A tryptophan in a loop, just ahead of a β-strand, is the most distinctive residue of this site. It belongs to the target, a bacterial muconolactone isomerase domain-containing protein, and the binder is an 83-residue minibinder. Every structure and binding effect described here is computed, not measured.

Target sequence: MIKHKLKNKSKVTLDAKPSSEKEDDKLLLTIVLKHDQSMTLSEIESIRTDQGFYENLPPEGTSVVNWFVVMGLGQVVVLELPASKLSAVNLAIERTAWKAFTTEIYPTYNLYPILENKLMNKSKVEY

Starting binder: GLPLPYMRYVFQLPVFLEDGDVVPSPDISEVLRRPGERFAVDVELRGDELHVRVDDREYVFDVKNAPRSRIDRLAEAIEGLLQ

Folding the sequences together gives this model.
């Protein structure tokens, strides 16, 4: 029981440090395209082809980081994009994927660079 | 049957621990959006809490241990995907 309505609004602001990376707007999204259990793979492929799935995803100005088939789940697509392209991702998915898949979007953080030094030094850790 | 008519958006903030480890926050929000739907979205940082209002629903994320850059990215994603 901590919730209290805020009287004053404060903006989320970036750190004042000079850095071109901080002004990059690059985001990661993970898009999960879940297989409809009532559809065959042939039916799904027919719908995707008819809707131009391969022509519209990823949208222009975004990059595919990975695109996996995860057995038992469906497809998992990781995109990198500037914030200005977020609506284009919504639109591409609306036009091309929603009939063929149940879709989910997860804002994503790349954890591996944070952990990389720990992972590279595991052989030096005394147990 | 037919695919769900909704895009499901899931927002979660990782919690950064003092030793540098990262764990997912138990604070998770879901927003269901129909094609073309846009929401009135208000995102506000109040001390150690990020307050998010999506139309008539409110979500609160504990950001005490989160780097500011991660808070900013979550806010950008919420606004850019839902407005």
């Amino acid at each position: 029981m901590i919730k209290h309505k805020l009287k004053n609004k404060s903006k989320v602001t970036l750190d004042a440090k000079p850095s071109s990376e901080k002004e990059d707007d690059k985001l990661l999204l993970t898009i999960v395209l879940k297989h409809d259990q009532s559809m065959t793979l042939s039916e799904i492929e027919s719908i995707r082809t008819d809707q131009g799935f391969y022509e519209n995803l990823p949208p222009e100005g975004t990059s595919v980081v990975n695109w996996f088939v995860v057995m038992g789940l469906g497809q998992v697509v990781v995109l990198e994009l500037p914030a200005s392209k977020l609506s284009a991702v919504n639109l591409a998915i609306e036009r091309t994927a929603w009939k063929a898949f149940t879709t989910e979007i997860y804002p994503t953080y790349n954890l591996y660079p944070i952990l990389e030094n720990k992972l590279m030094n595991k052989s030096k850790v005394e147990y | 049957g037919l695919p769900l008519p909704y895009m499901r958006y899931v927002f979660q903030l990782p919690v950064f621990l003092e030793d540098g480890d990262v764990v997912p926050s138990p604070d998770i929000s879901e927003v269901l959006r129909r094609p073309g739907e846009r929401f009135a979205v208000d995102v506000e940082l109040r001390g150690d809490e990020l307050h998010v209002r999506v139309d008539d629903r409110e979500y609160v994320f504990d950001v005490k241990n989160a780097p500011r850059s991660r808070i900013d990215r979550l806010a950008e994603a919420i606004e850019g995907l839902l407005q």

In the starting model, the binder's first strand pairs with the target strand running from Thr102 to Pro107, while the binder's helix lies against target Leu27, Leu29, Leu86 and Pro107. Each mutant is compared with the parent sequence, meaning the best design up to that point.

## Mutant 1

Asp72Glu with Gly80Ala is predicted to diminish binding sharply, and no reliable complex emerges. Both sit in the binder's helix, where Asp72 grazes target Val12 and Thr13, and Gly80 grazes target Leu86, Ser87 and Asn90. Either larger side chain might crowd the target, though such light contacts explain little.

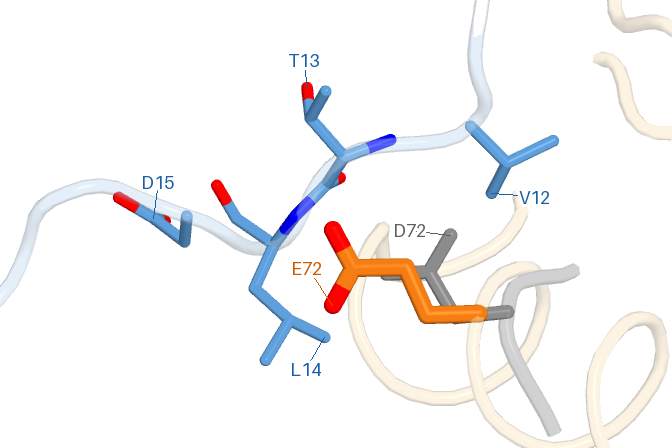
Asp72Glu overlaid on the parent's pose near target Val12 and Thr13, with the old side chain gray, the new one orange and target residues blue. Dashes in these pictures mark polar contacts in a single prediction; the text follows the consensus of the predictions, so the two can differ.

## Mutant 2

With Pro14Trp and His51Gln, predicted affinity falls steeply and the binder's placement becomes uncertain. Pro14, in the binder's first strand, rests against target Tyr109, whereas His51 has no lasting contact. A bulky indole may not fit where the compact proline ring does.

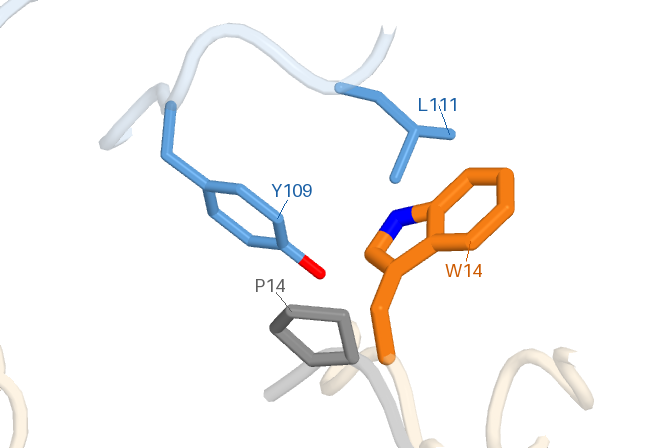
Pro14Trp with target Tyr109 and Leu111.

## Mutant 3

The predicted effect of Pro35Asn and Glu49Met is strongly negative, leaving no credible binding mode. The binder's loop residue Pro35 lies against target Glu94 and Trp98, while Glu49 makes no regular contact. Asparagine would give up both a rigid backbone and a nonpolar face suited to tryptophan.

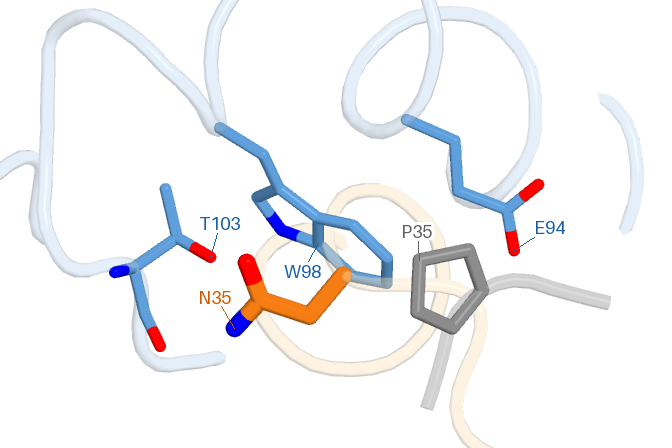
Pro35Asn overlaid on the parent's pose, with target Glu94, Trp98 and Thr103.

## Mutant 4

Val10Arg, Arg33Lys and Leu74Phe together are predicted to diminish binding greatly, with no dependable model. Binder Val10 pairs its backbone with target Ile105 and touches target Tyr106. Binder Arg33 hydrogen-bonds to target Asn90 and forms a salt bridge with target Glu94, and binder Leu74 skims target Tyr109. A long, charged residue in the paired strand is one plausible cause.

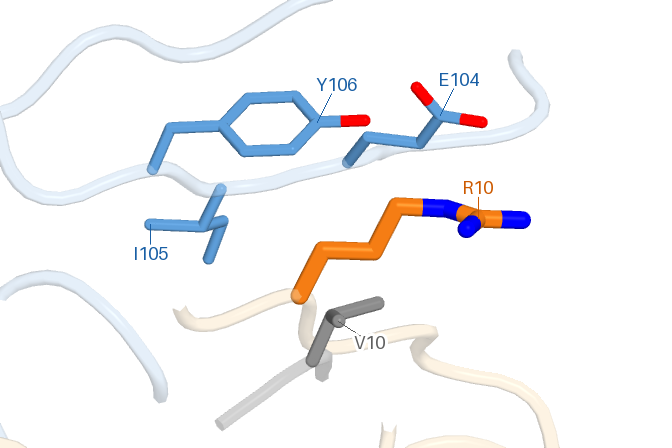
Val10Arg with target Glu104, Ile105 and Tyr106.

## Mutant 5

For Met7Thr and Arg70Met, predicted affinity rises. Met7, in the binder's first strand, spreads over target Ile93, Trp98, Thr103, Glu104 and Ile105. The smaller threonine keeps the Ile105 contact and adds a hydrogen bond to target Thr103. In the binder's helix, Met70 still leans on target Tyr109, though without the backbone hydrogen bond that Arg70 makes.

The binder resettles, bringing its Glu76 against target Ala83 and taking its Leu4 off target Thr102. Threonine favors strands and methionine suits an aromatic neighbor, so either may help. Both edits enter the parent sequence.

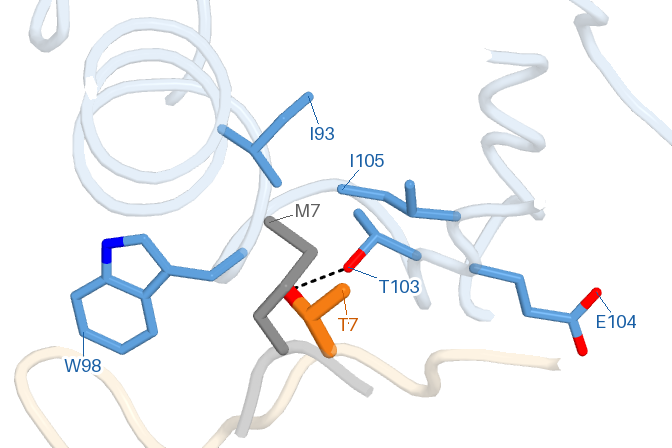
Met7Thr with target Ile93, Trp98, Thr103, Glu104 and Ile105.

## Mutant 6

Combining Arg33Asn, Val41Tyr and Leu81Gln has a large negative predicted effect, and the complex cannot be placed reliably. Leu81, in the binder's helix, nestles against target Leu29 and Leu86, with its backbone hydrogen-bonded to target Asn90. Glutamine brings a polar group to that greasy patch, while asparagine cannot keep binder Arg33's salt bridge. Binder Val41 lies outside the interface.

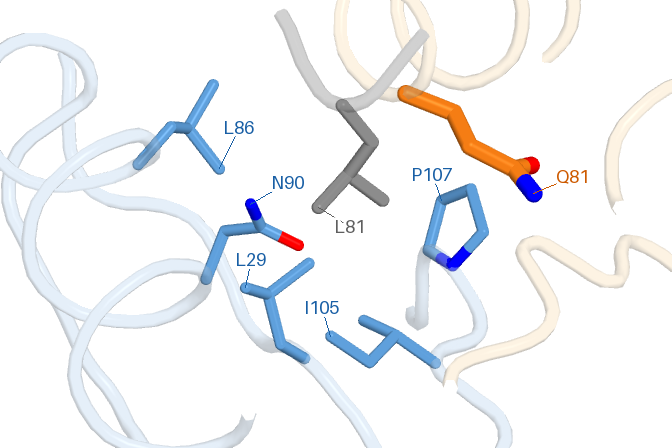
Leu81Gln with target Leu29, Leu86 and Asn90.

## Mutant 7

Predicted affinity falls a long way with Val10Ile, Phe16Ile and Leu81Glu, and no trustworthy pose remains. The isoleucines keep things nonpolar where binder Val10 meets target Tyr106 and binder Phe16 meets target Leu111. Glutamate is the harsher change, since burying a charge between target leucines is likely to be costly.

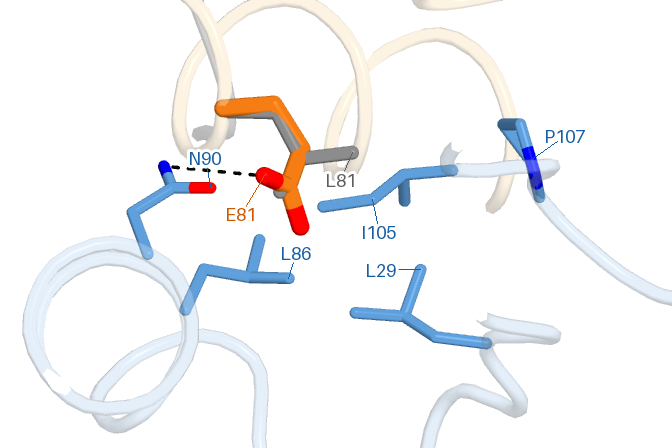
Leu81Glu with target Leu29, Leu86 and Ile105.

## Mutant 8

Arg57Glu, Leu74Phe and Leu81Phe are predicted to diminish binding severely. Binder position 57 stays clear of the target, and Phe74 touches target Pro107 as the leucine does. Phe81 keeps the leucine's contacts and also presses on target Asn90 and Ile105. The binder moves, so that its Arg73 hydrogen-bonds to the backbone of target Asp24 and its Phe11 leaves target Pro107. The larger rings may wedge the binder out of its preferred position.

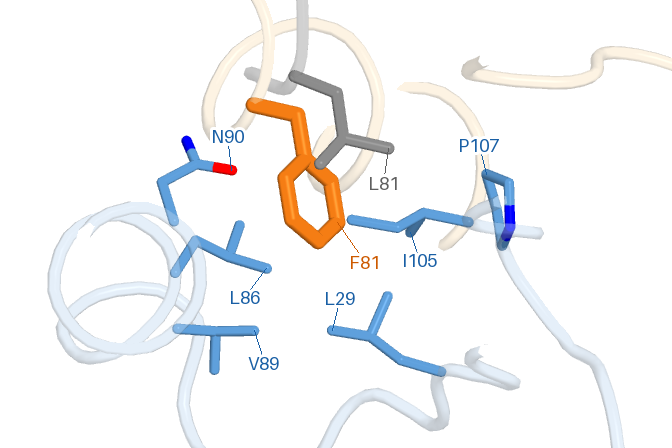
Leu81Phe with target Leu29, Leu86, Asn90 and Ile105.

## Mutant 9

The pair Arg46Ser and Leu81Ser gives a strongly negative predicted effect and no convincing complex. Binder Arg46 has no stable target partner, so suspicion falls on position 81, where serine is probably too small and polar to cover target Leu29 and Leu86.

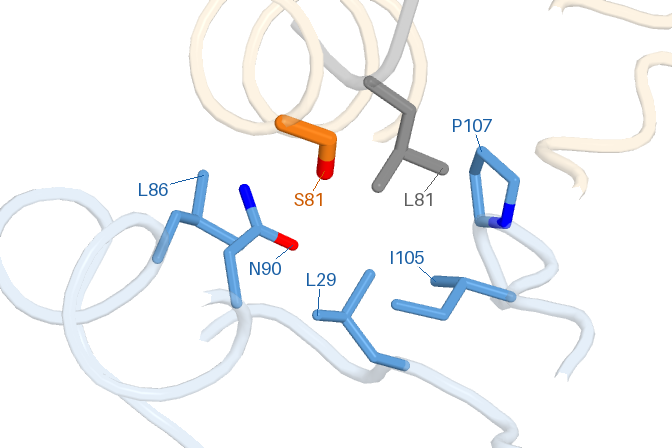
Leu81Ser with target Leu29, Leu86 and Pro107.

## Mutant 10

With Arg8Met, Glu79Pro and Leu81Trp, predicted affinity falls drastically and the docking is unresolved. Binder Arg8 pairs its backbone with target Thr103 and Ile105 and forms a salt bridge to target Glu104, which methionine cannot do. Binder Glu79 makes no contact, but proline could distort the helix, and tryptophan may overfill the space beside target Leu29 and Leu86.

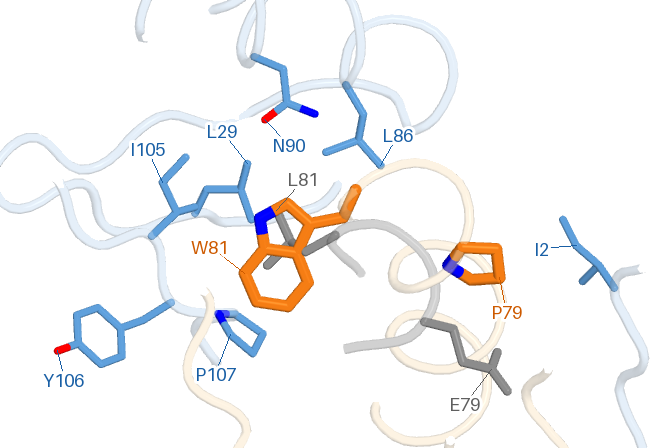
Leu81Trp and Glu79Pro with target Leu29, Leu86, Asn90 and Pro107.

## Mutant 11

Pro5Met plus Arg73Ser is predicted to diminish binding markedly, with no well-defined pose. Pro5, in the binder's opening loop, touches target Trp98, and the binder's helical Arg73 stretches across target Leu27 and Tyr109. Serine may be too short to reach them, or methionine may fit poorly beside the tryptophan.

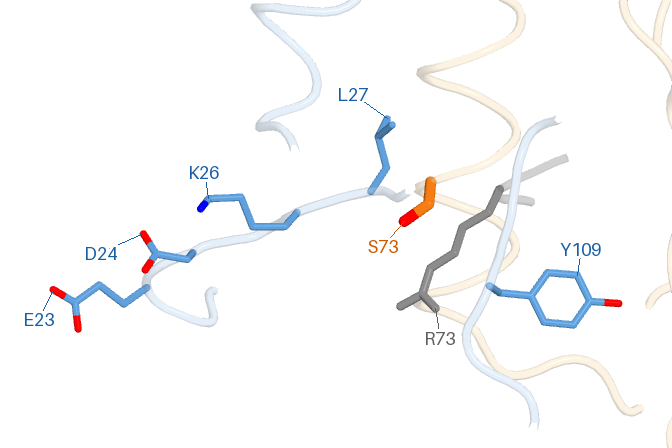
Arg73Ser with target Asp24, Leu27 and Tyr109.

## Mutant 12

For Ile78Asn and Leu81Val, the predicted effect is heavily negative and the bound arrangement is uncertain. Valine is nonpolar but shorter than leucine, so it may fall short of target Leu29 and Leu86. Binder Ile78 has no persistent target contact, although asparagine there could weaken the binder's own fold.

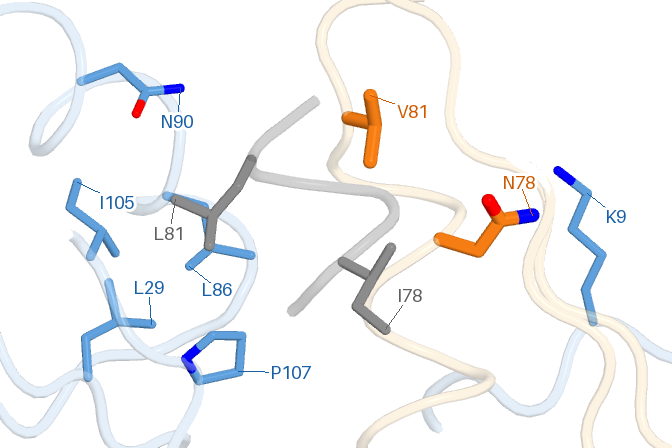
Leu81Val and Ile78Asn overlaid on the parent's pose, with target Leu29, Leu86 and Pro107.

## Mutant 13

Phe16Ile, Val43Leu and Leu74Ile make predicted affinity fall. In the binder, Ile16 loses the phenylalanine's hold on target Leu111, Ile74 only brushes target Pro107, and position 43 remains out of contact. As the binder repositions, its Glu76 also leaves target Ala83. Keeping these side chains hydrophobic seems insufficient when their reach and shape change.

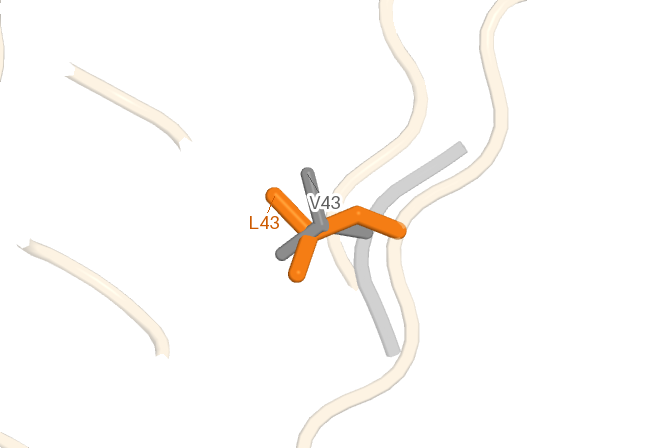
Val43Leu with the parent laid onto the new pose and no target residue near enough to draw.

## Mutant 14

Arg8Phe, Arg33Trp and Ile71Lys are predicted to diminish binding greatly, and no reliable pose is found. The aromatic rings cannot reproduce the salt bridges from binder Arg8 to target Glu104 or from binder Arg33 to target Glu94. Binder Ile71 is not an interface residue, but lysine might destabilize the fold there.

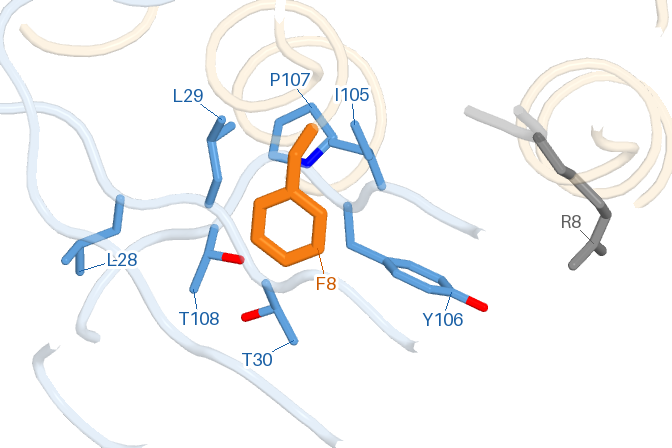
Arg8Phe overlaid on the parent's pose, with target Ile105, Tyr106 and Pro107.

## Mutant 15

Predicted affinity falls sharply with Asp42Tyr, Arg68Thr and Leu81Gln. Binder positions 42 and 68 have no steady partner before or after. Gln81 keeps the leucine's contacts and adds hydrogen bonds to target Asn90 and the backbone of target Leu86, while the binder shifts and its Pro35 leaves target Glu94. The new bonds may not repay the cost of burying an amide among leucines.

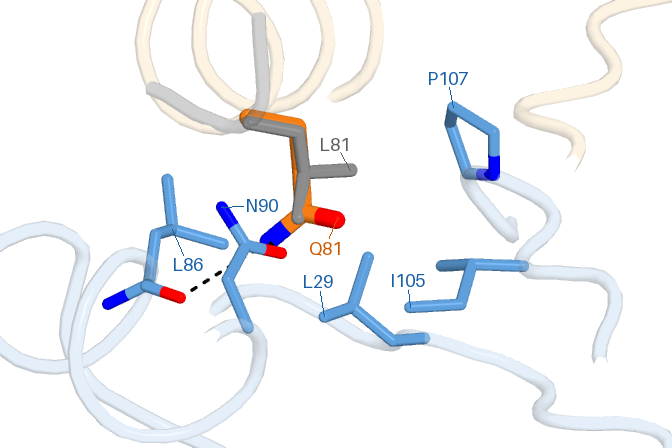
Leu81Gln with target Leu29, Leu86, Asn90 and Ile105.

## Mutant 16

The predicted effect of Glu44Met with Gln83Glu is strongly negative. Binder Glu44, in a strand, grazes target Leu6, whereas the methionine has no lasting contact. The binder's last residue stays free either way. In the altered pose, binder Thr7 meets target Trp98 and binder Arg73 hydrogen-bonds to the backbone of target Asp24. These contacts do not explain the loss.

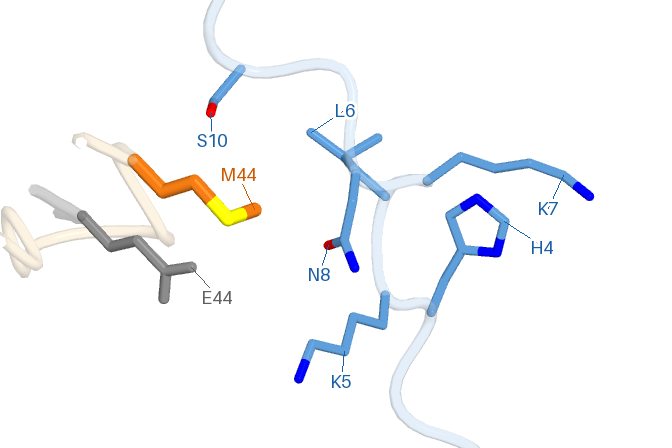
Glu44Met with target Lys5, Leu6 and Lys7.

## Mutant 17

Leu2Glu, Pro5Ala and Arg73Gln are predicted to boost binding. Binder position 2 stays out of contact, Ala5 only skims target Trp98, and Gln73 keeps target Leu27 while releasing target Tyr109. As the binder adjusts, its Pro35 and Glu76 part from target Glu94 and Ala83, respectively.

The gain in contacts comes at an unedited residue: binder Leu4 settles against target Asp36 and Lys99 and forms a backbone hydrogen bond with that lysine. A small residue in place of proline may let the loop lie down, though no mutant isolates this. All three edits join the parent sequence.

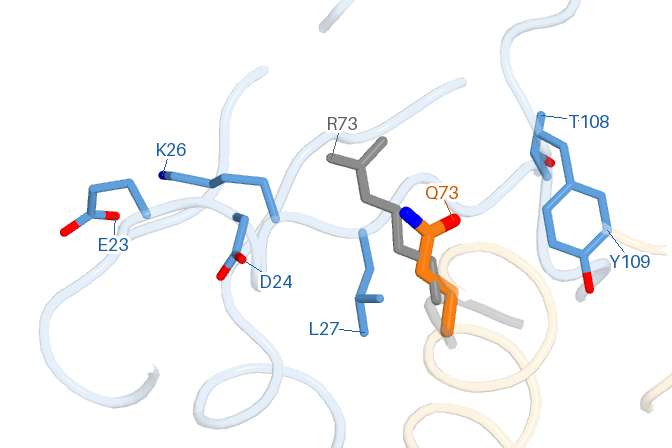
Arg73Gln with target Lys26, Leu27 and Tyr109.

## Mutant 18

With Leu4Ser, Tyr6Phe and Glu76Ala, predicted affinity falls. Binder Leu4 sits among target Asp36, Lys99, Phe101 and Thr102, but serine only grazes this area and loses the backbone bond to Lys99. Binder Phe6 keeps its backbone hydrogen bonds to target Trp98 and Thr103, yet no longer rests on target Thr102. Binder Ala76 gains a firmer contact with target Leu27, while binder Phe16 loses target Ile114. A looser opening loop is a likely contributor.

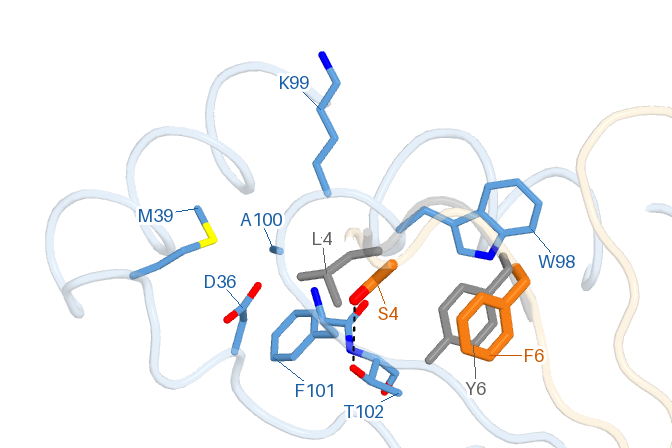
Leu4Ser and Tyr6Phe with target Asp36, Trp98, Lys99, Phe101 and Thr102.

## What the target wants

The best design is mutant 17, carrying Leu2Glu, Pro5Ala, Met7Thr, Arg70Met and Arg73Gln. Its interface is modelled with confidence, and its predicted binding is far better than that of the start.

Final binder: GEPLAYTRYVFQLPVFLEDGDVVPSPDISEVLRRPGERFAVDVELRGDELHVRVDDREYVFDVKNAPRSMIDQLAEAIEGLLQ

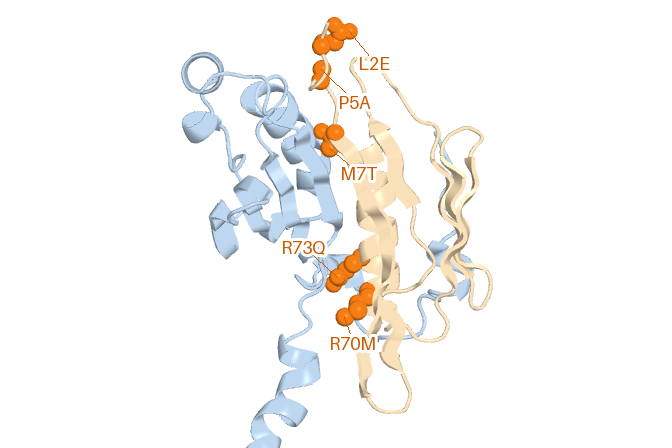
The final complex, with the target pale blue, the binder pale orange and side chains that differ from the start as orange spheres.

Every mutant combines edits, so preferences at single positions are inferences. The predictions favor a binder strand paired with target Thr103 and Ile105. Along it, they favor threonine at binder position 7 for hydrogen bonds to target Trp98 and Thr103, arginine at 8 opposite target Glu104, and valine at 10 against target Tyr106. Ahead of the strand, binder Leu4 and Tyr6 cover the region from target Trp98 to Thr102, with a small alanine between them. Beyond it, compact binder Pro14 suits target Tyr109, and aromatic binder Phe16 reaches target Leu111 and Ile114.

On the binder's helix, the predictions favor uncharged side chains with some reach: Met70 on target Tyr109, Gln73 on target Leu27, Leu74 on target Pro107 and Leu81 on target Leu29 and Leu86. Every mutant that replaces Leu81, whether with something smaller, larger, polar or charged, is predicted to bind far more weakly. The predictions also argue against removing binder Arg8's charge, shrinking binder Leu4, or accepting extra contacts at the expense of a well-fitted nonpolar patch.